Target, a hydrogenase maturation protease from a Hyphomicrobiaceae bacterium: MALTRPLVIGIGNPLAGDDAAGRLVARQLAARTVEFDVAEADGEATRLMSLLGGRKRVVIVDACRSGAPVGTVLKFEAHERPLPVDLSTLSSHGVGLAEAIEFARMLGGLPQHCTVYAIEGACFDLGQMVSQPVLASVDSLAALLREEFVVGLTPDAAC

Starting binder, an 88-residue minibinder: RRSRRERRRRRRRRLIRMMLRLLKRLFDEAKKKAEEDGDEDAEAEFNEIKEIYEELIDLYLNKGDEDDEILEVIARLFDALFGFFRRR

In silico complex, binder last:
């Protein structure tokens, strides 16, 4: 039985600078929205597999360091193709996330829609504040996700 | 240099072994949790998990990770374990 409410999963360490980005997106959504469920995670594969199970639509938000300008938001449609190898090496949580997605795909439990957003961060040290470009991207992504789910807009859903 | 088909089989085996290691860890945690809770419902649920886990071990040891049934048992075991922890 698949849950119809979208799930947003924010991944990260909230005490480690820009690594908080995914959790901040989730927390903004949880504070203002009743149209979807929200979860936070540290990136461990078994918890992520458990969260993915039984869902039709999941959005995952994480941080990365790929060399792009800080605050850049990368988007991957995991239900269409495997996550790039680069993401699994460029995010501190990418190995666990890629494992959870591939295990779910192999076992037949990957959500019909599974989108990963990765926000480029600058500093990931414990005790650091989140950088301004990352905070701006957190705000923009949260707003985008609220608009998408509240009005029912998804890629190709209008057809 | 390995063929494309051989590479896919090696990747499949690697993923299965990784899932088996995760399942062992989850199984050990479920056993500990059932012992700590000590109620009859937790013990009954864990016994169902144990039966599936023993089925998986027998399948793996006797038929290897290339048997088509192993993924079905792995999926059942993850579902049982996730359900157990969700209720706890």
């Amino acid at each position: 039985m698949a849950l119809t409410r979208p799930l947003v999963i924010g991944i990260g360490n909230p005490l480690a600078g820009d690594d908080a980005a995914g959790r901040l997106v989730a927390r903004q959504l949880a504070a203002r929205t009743v149209e979807f469920d929200v979860a936070e995670a540290d990136g461990e594969a078994t918890r992520l597999m458990s969260l993915l199970g039984g869902r039709k639509r999941v959005v995952i938000v994480d941080a990365c360091r790929s060399g792009a300008p800080v605050g850049t938001v990368l988007k991957f449609e995991a239900h269409e193709r495997p996550l790039p190898v680069d993401l699994s090496t460029l995010s501190s949580h990418g190995v666990g996330l890629a494992e959870a997605i591939e295990f779910a795909r192999m076992l037949g439990g990957l959500p019909q829609h599974c989108t990963v957003y990765a926000i480029e961060g600058a500093c990931f040290d414990l005790g650091q504040m989140v950088s301004q470009p990352v905070l701006a991207s957190v705000d923009s992504l949260a707003a985008l996700l609220r608009e998408e789910f509240v009005v029912g807009l998804t890629p190709d859903a209008a057809c | 240099r390995r063929s494309r088909r051989e590479r896919r089989r090696r990747r499949r085996r690697r993923l299965i072994r990784m899932m088996l290691r995760l399942l062992k860890r989850l199984f050990d945690e479920a056993k500990k949790k059932a012992e700590e809770d000590g109620d009859e419902d937790a013990e009954a649920e864990f016994n169902e998990i144990k039966e599936i886990y023993e089925e998986l071990i027998d399948l793996y040891l006797n038929k290897g990770d290339e048997d088509d049934e192993i993924l079905e048992v792995i999926a059942r075991l993850f579902d049982a374990l996730f359900g157990f922890f969700r209720r706890r």

The site on the target comprises loop residue E44 and helical residues A45, T46, M49, S50, E99, E102, F103, M106 and L107. The binder meets it with helices 1 and 3. All structures and outcomes here come from computation, and no affinity has been measured.

## Mutant 1: M18R

Binder M18, in helix 1, lies against target E99 and F103. What happens when it becomes arginine?

Predicted affinity increases, and M18R is carried forward in the current lead. R18 keeps both contacts and forms a salt bridge with E99. Its long stem probably stands in for methionine against the aromatic ring, while its charged tip suits the glutamate.

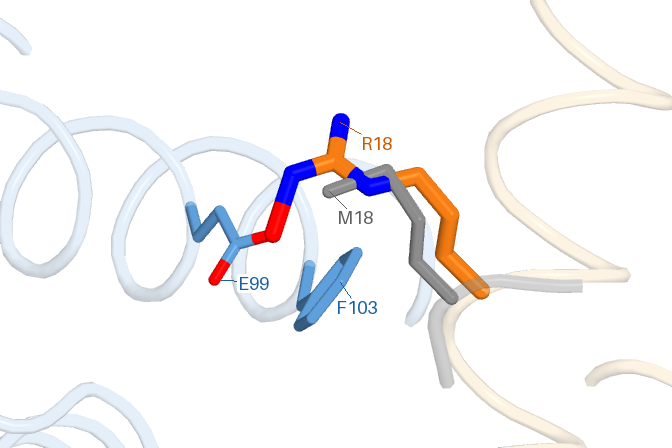
M18R beside target E99 and F103, with the old side chain gray, the new one orange and target residues blue. Throughout, dashed lines are the polar contacts of just the one model drawn; the text goes by what most predictions agree on, which may be fewer bonds.

## Mutant 2: R18Y

Binder R18 now pairs with target E99 and rests on F103. How does tyrosine compare?

The modelled interface deteriorates, so arginine stays. Y18 still touches E99 and F103 but cannot form the salt bridge. Elsewhere, binder R11 gains packing on target E102, and binder R12 loses target M106. Arginine outperforms both uncharged residues tried here, suggesting that charge matters.

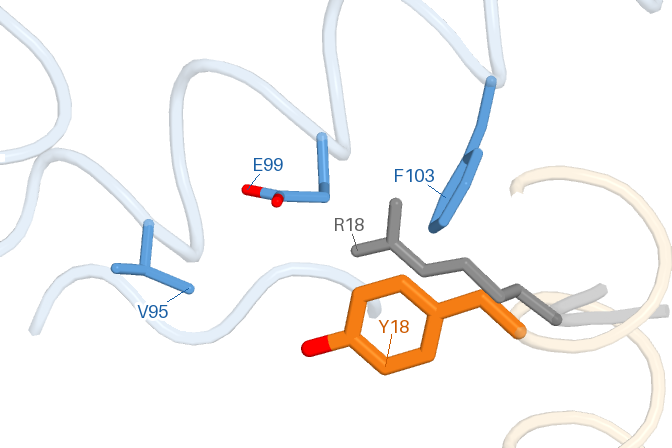
R18Y with target V95, E99 and F103.

## Mutant 3: E72A

Binder E72, in helix 3, has no lasting contact with the target. What does trimming it to alanine do?

Predicted affinity is essentially unchanged, and the mutation is not kept. A72 makes no steady contact either, which probably explains the indifference, although binder L22 loses its packing on target F103.

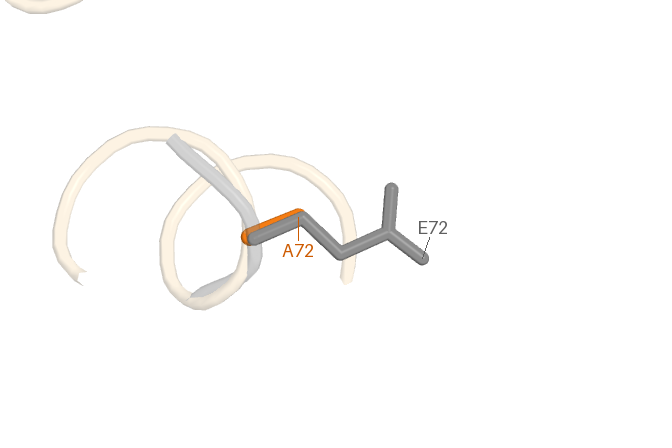
E72A, with no target residue near enough to draw.

## Mutant 4: R11Y, L15M, L26N, E69A

In binder helix 1, R11 forms a salt bridge with target E102, L15 lies on target F103 and M106, and L26 touches target T46. Binder E69, in helix 3, has no steady partner. How do R11Y, L15M, L26N and E69A fare together?

The modelled interface improves greatly, and all four enter the current lead. Y11 trades the salt bridge for packing on M106, M15 reaches E102 as well as F103 and M106, and N26 adds a hydrogen bond to T46. A69 stays out of contact, while binder A75 largely withdraws from target L107. Better cover for M106 and a polar partner for T46 may both help, but no single mutation can take the credit.

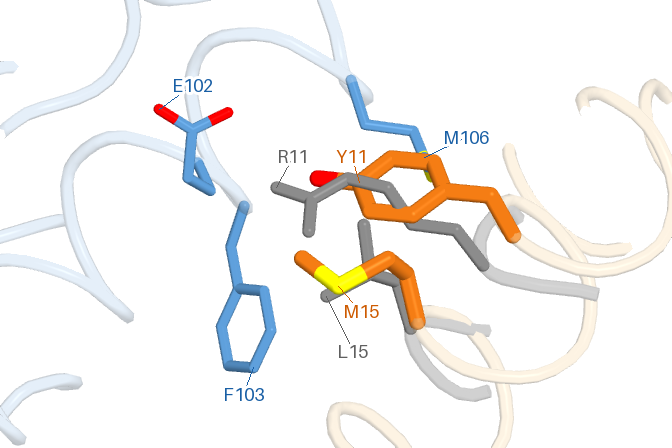
L15M and R11Y with target E102, F103 and M106.

## Mutant 5: L22N

Binder L22, in helix 1, sits against target F103. What follows from a change to asparagine?

This mutant is predicted to bind much worse and is discarded. It has no reliable modelled pose, so its contacts are unknown. A polar amide is probably a poor substitute for leucine against an aromatic ring.

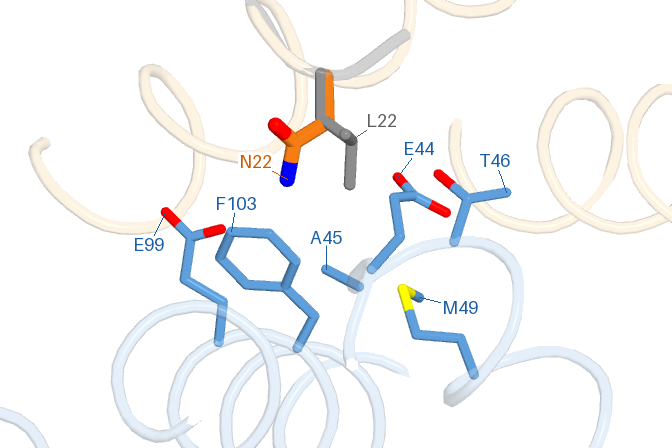
L22N overlaid on the earlier design's pose, with target E44, A45, T46, M49, E99 and F103 nearby.

## Mutant 6: M19F, A75M, F78Y, F82P

Binder M19, in helix 1, contacts target F103, M106 and L107. In binder helix 3, A75 grazes target L107, F78 meets target M49 and L107, and F82 covers target T46, M49 and S50. What is the joint effect of M19F, A75M, F78Y and F82P?

Predicted affinity is far lower, and none is kept. The binder cannot be placed with confidence. Proline may disrupt helix 3, and the larger side chains may crowd the interface, but these effects cannot be separated.

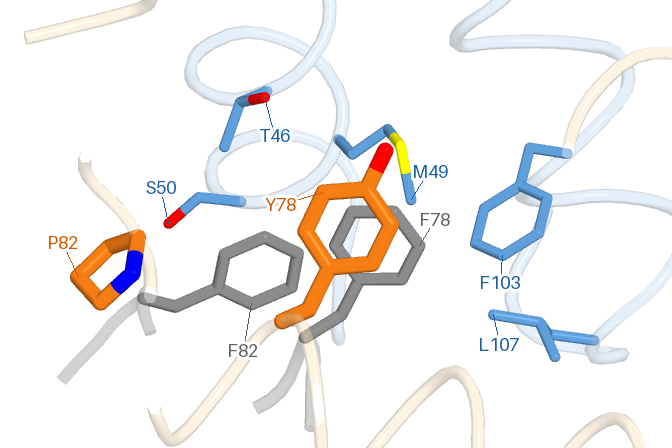
F78Y and F82P with target T46, M49, S50, F103 and L107.

## Mutant 7: M19E

Binder M19 lies across target F103, M106 and L107. How does glutamate do in its place?

M19E is predicted to destabilize the complex severely, so methionine remains. No dependable pose emerges. The likely cost is burying a negative charge among nonpolar side chains that cannot compensate for its lost water.

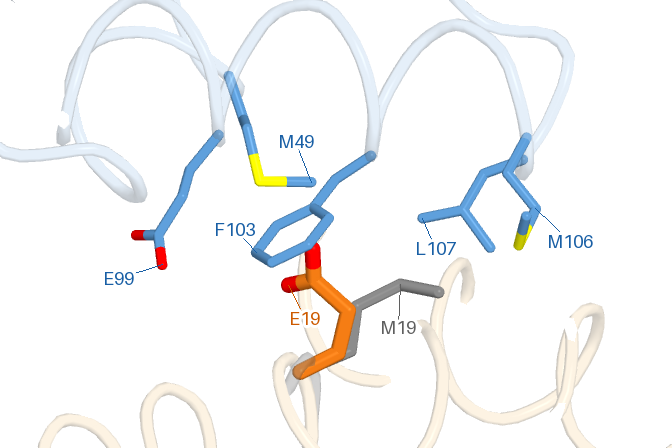
M19E superimposed on the earlier design's pose, with target M49, E99, F103, M106 and L107.

## Mutant 8: Y11K, R18K, L71W, R86L

In binder helix 1, Y11 rests on target M106, and R18 engages target E99 and F103. In binder helix 3, L71 contacts target M106 and L107, and R86 just brushes target S50. What comes of Y11K, R18K, L71W and R86L?

Predicted affinity decreases sharply, and the current lead stands. The pose is too uncertain to read contacts from. Tryptophan may be too bulky at 71, or the lysines may pack less well than the residues they replace, but the cause is unresolved.

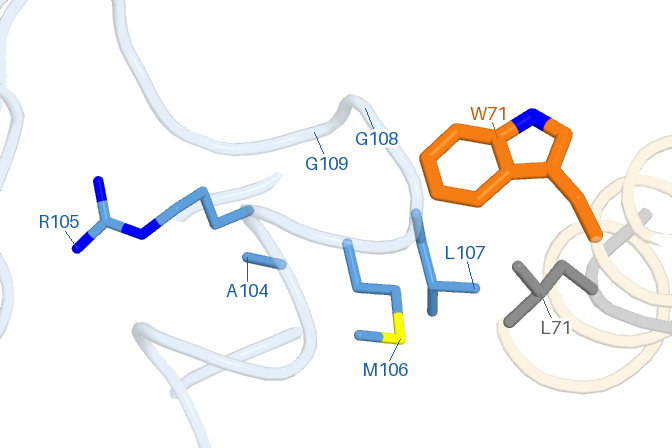
L71W laid onto the earlier design's pose, beside target residues A104 to G109, including M106 and L107.

## Mutant 9: R12K, N26L, L71K, I74A

In binder helix 1, R12 leans on target M106, and N26 hydrogen-bonds to target T46. Binder L71 and I74, in helix 3, both meet target L107, with L71 also on M106. Where do R12K, N26L, L71K and I74A take the design?

The modelled interface deteriorates badly, and the set is dropped. No convincing pose is found. Adding charge and removing bulk beside L107 could weaken the nonpolar packing, and leucine at 26 cannot make the side-chain hydrogen bond. Any of the four could contribute.

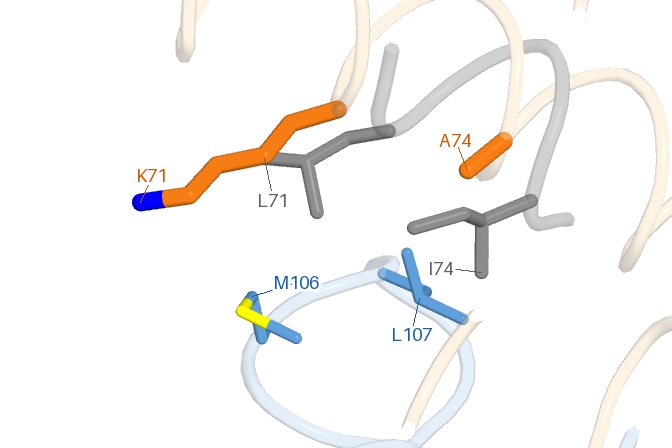
L71K and I74A with target M106 and L107.

## Mutant 10: F82K

Binder F82, in helix 3, spreads over target T46, M49 and S50. What does lysine do here?

Predicted affinity is much lower, so phenylalanine stays. K82 touches S50 and hydrogen-bonds to its backbone, but loses T46 and M49. That bond apparently cannot make up for the broad packing of a ring.

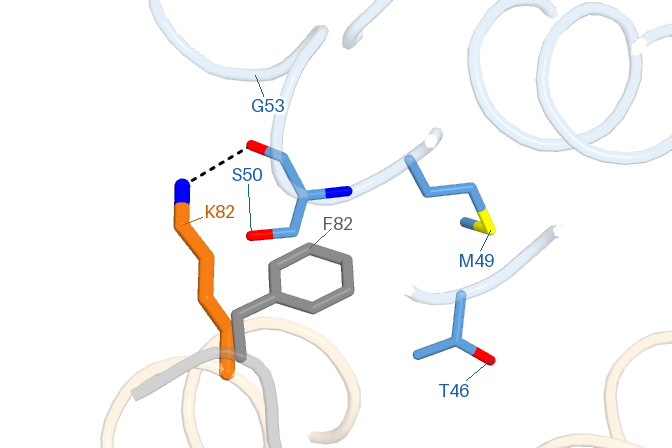
F82K with target T46, M49, S50 and G53.

## Mutant 11: I74F

Binder I74, in helix 3, nestles against target L107. How does phenylalanine compare?

The mutant is predicted to bind far worse and is set aside. Its placement on the target is unreliable. Both residues are hydrophobic, so size or shape is the likely problem: a rigid ring may not fit where isoleucine does.

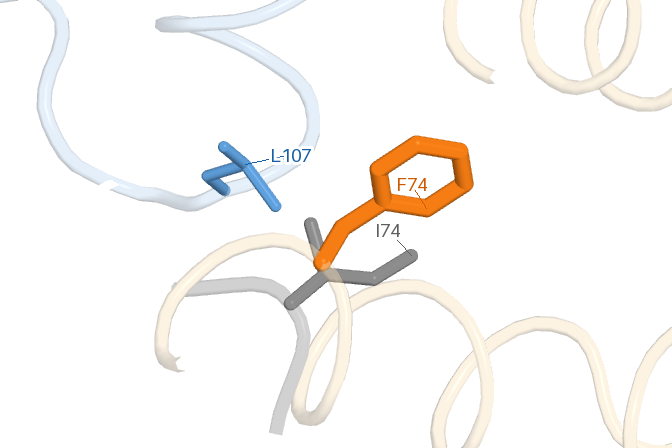
I74F beside target L107.

## Mutant 12: N26D

Binder N26, in helix 1, touches target T46 and hydrogen-bonds to it. What happens with the similarly shaped aspartate?

Predicted affinity decreases, and asparagine is retained. D26 only skims T46. Binder L22 gains packing on T46, and binder R25 gains a hydrogen bond to T46 and a salt bridge with target E44, yet these do not compensate. Aspartate lacks the amide's hydrogen-bond donor, and its charge may be unwelcome near E44.

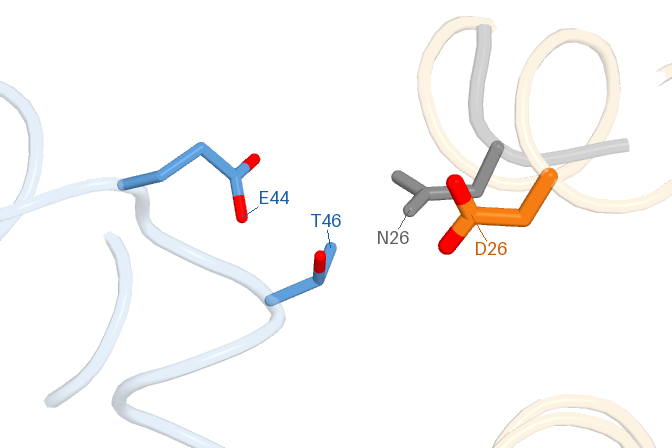
N26D with target E44 and T46.

## Mutant 13: F78I

Binder F78, in helix 3, spans target M49 and L107. What is the effect of isoleucine?

F78I is predicted to destabilize the complex greatly and is not adopted. The model gives no trustworthy pose. Isoleucine is nonpolar but shorter, and probably cannot fill the space between these target residues.

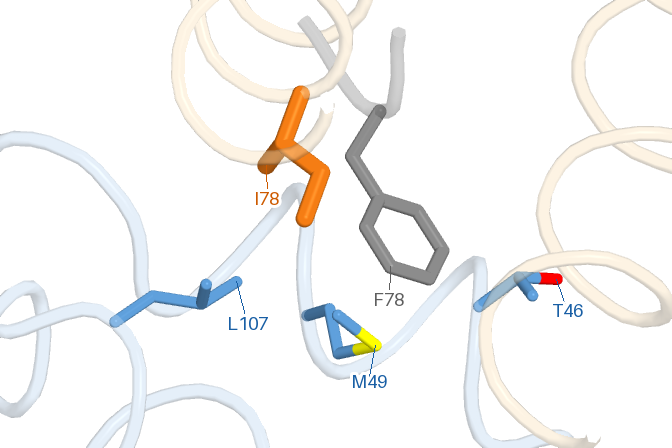
F78I with target T46, M49 and L107.

## Mutant 14: L81F

Binder L81, in helix 3, makes no steady contact with the target. What does phenylalanine do there?

Predicted affinity is higher, and L81F joins the current lead. F81 has no steady target contact either, so direct contacts do not explain the gain. The ring might adjust the binder's own packing near F78 and F82, but that is conjecture.

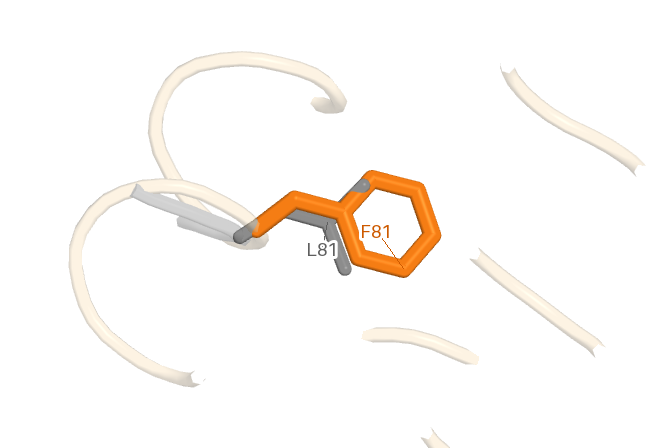
L81F, with no target residue close enough to show.

## Mutant 15: E45D

Binder E45, in helix 2, has no regular partner on the target. How does shortening it to aspartate play out?

The modelled interface holds about level, and the current lead is unchanged. D45 also stays out of steady contact, so little effect is expected from a swap that preserves charge.

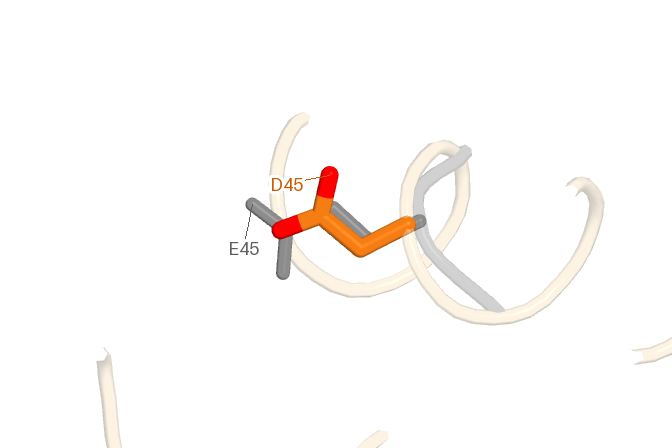
Binder mutation E45D, with no target residue within drawing range.

## What the target asks of a binder

The best design overall is mutant 14, which carries R11Y, L15M, M18R, L26N, E69A and L81F. It is predicted to bind far better than the starting binder, and its interface is modelled with confidence.

Final sequence: RRSRRERRRRYRRRMIRRMLRLLKRNFDEAKKKAEEDGDEDAEAEFNEIKEIYEELIDLYLNKGDEDDAILEVIARLFDAFFGFFRRR

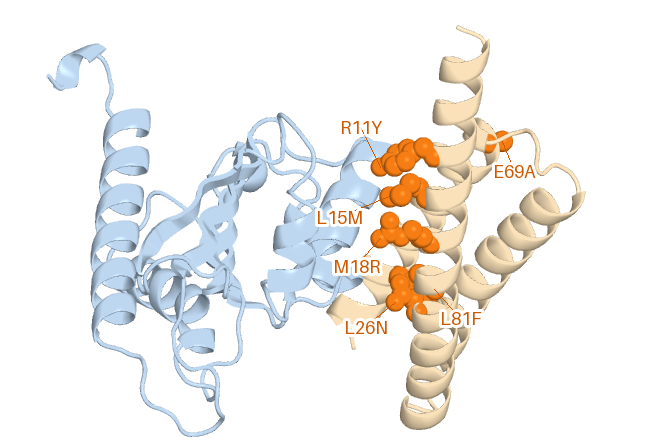
The whole final complex, with the target pale blue, the binder pale orange and side chains that differ from the start as orange spheres.

The predictions favor well-fitted nonpolar side chains over target M49, F103, M106 and L107. Single mutants support methionine at binder position 19, leucine at 22, isoleucine at 74 and phenylalanine at 78 and 82. Binder Y11, R12, M15 and L71 complete the cover over target M106, though none was tested alone.

Around this patch, the predictions favor matched polar partners: binder R18 for target E99 and the neutral amide of binder N26 for target T46. Binder R86 also hydrogen-bonds to target S50 in the final model, but its own contribution is unknown. Phenylalanine is favored at binder position 81 without an evident contact, while the swaps tried at binder positions 45 and 72 matter little.

The predictions argue against charged or polar replacements at binder positions 19, 22 and 82, tyrosine at 18 and aspartate at 26. Hydrophobicity alone is not enough, since both a larger residue at 74 and a smaller one at 78 sharply lower predicted affinity.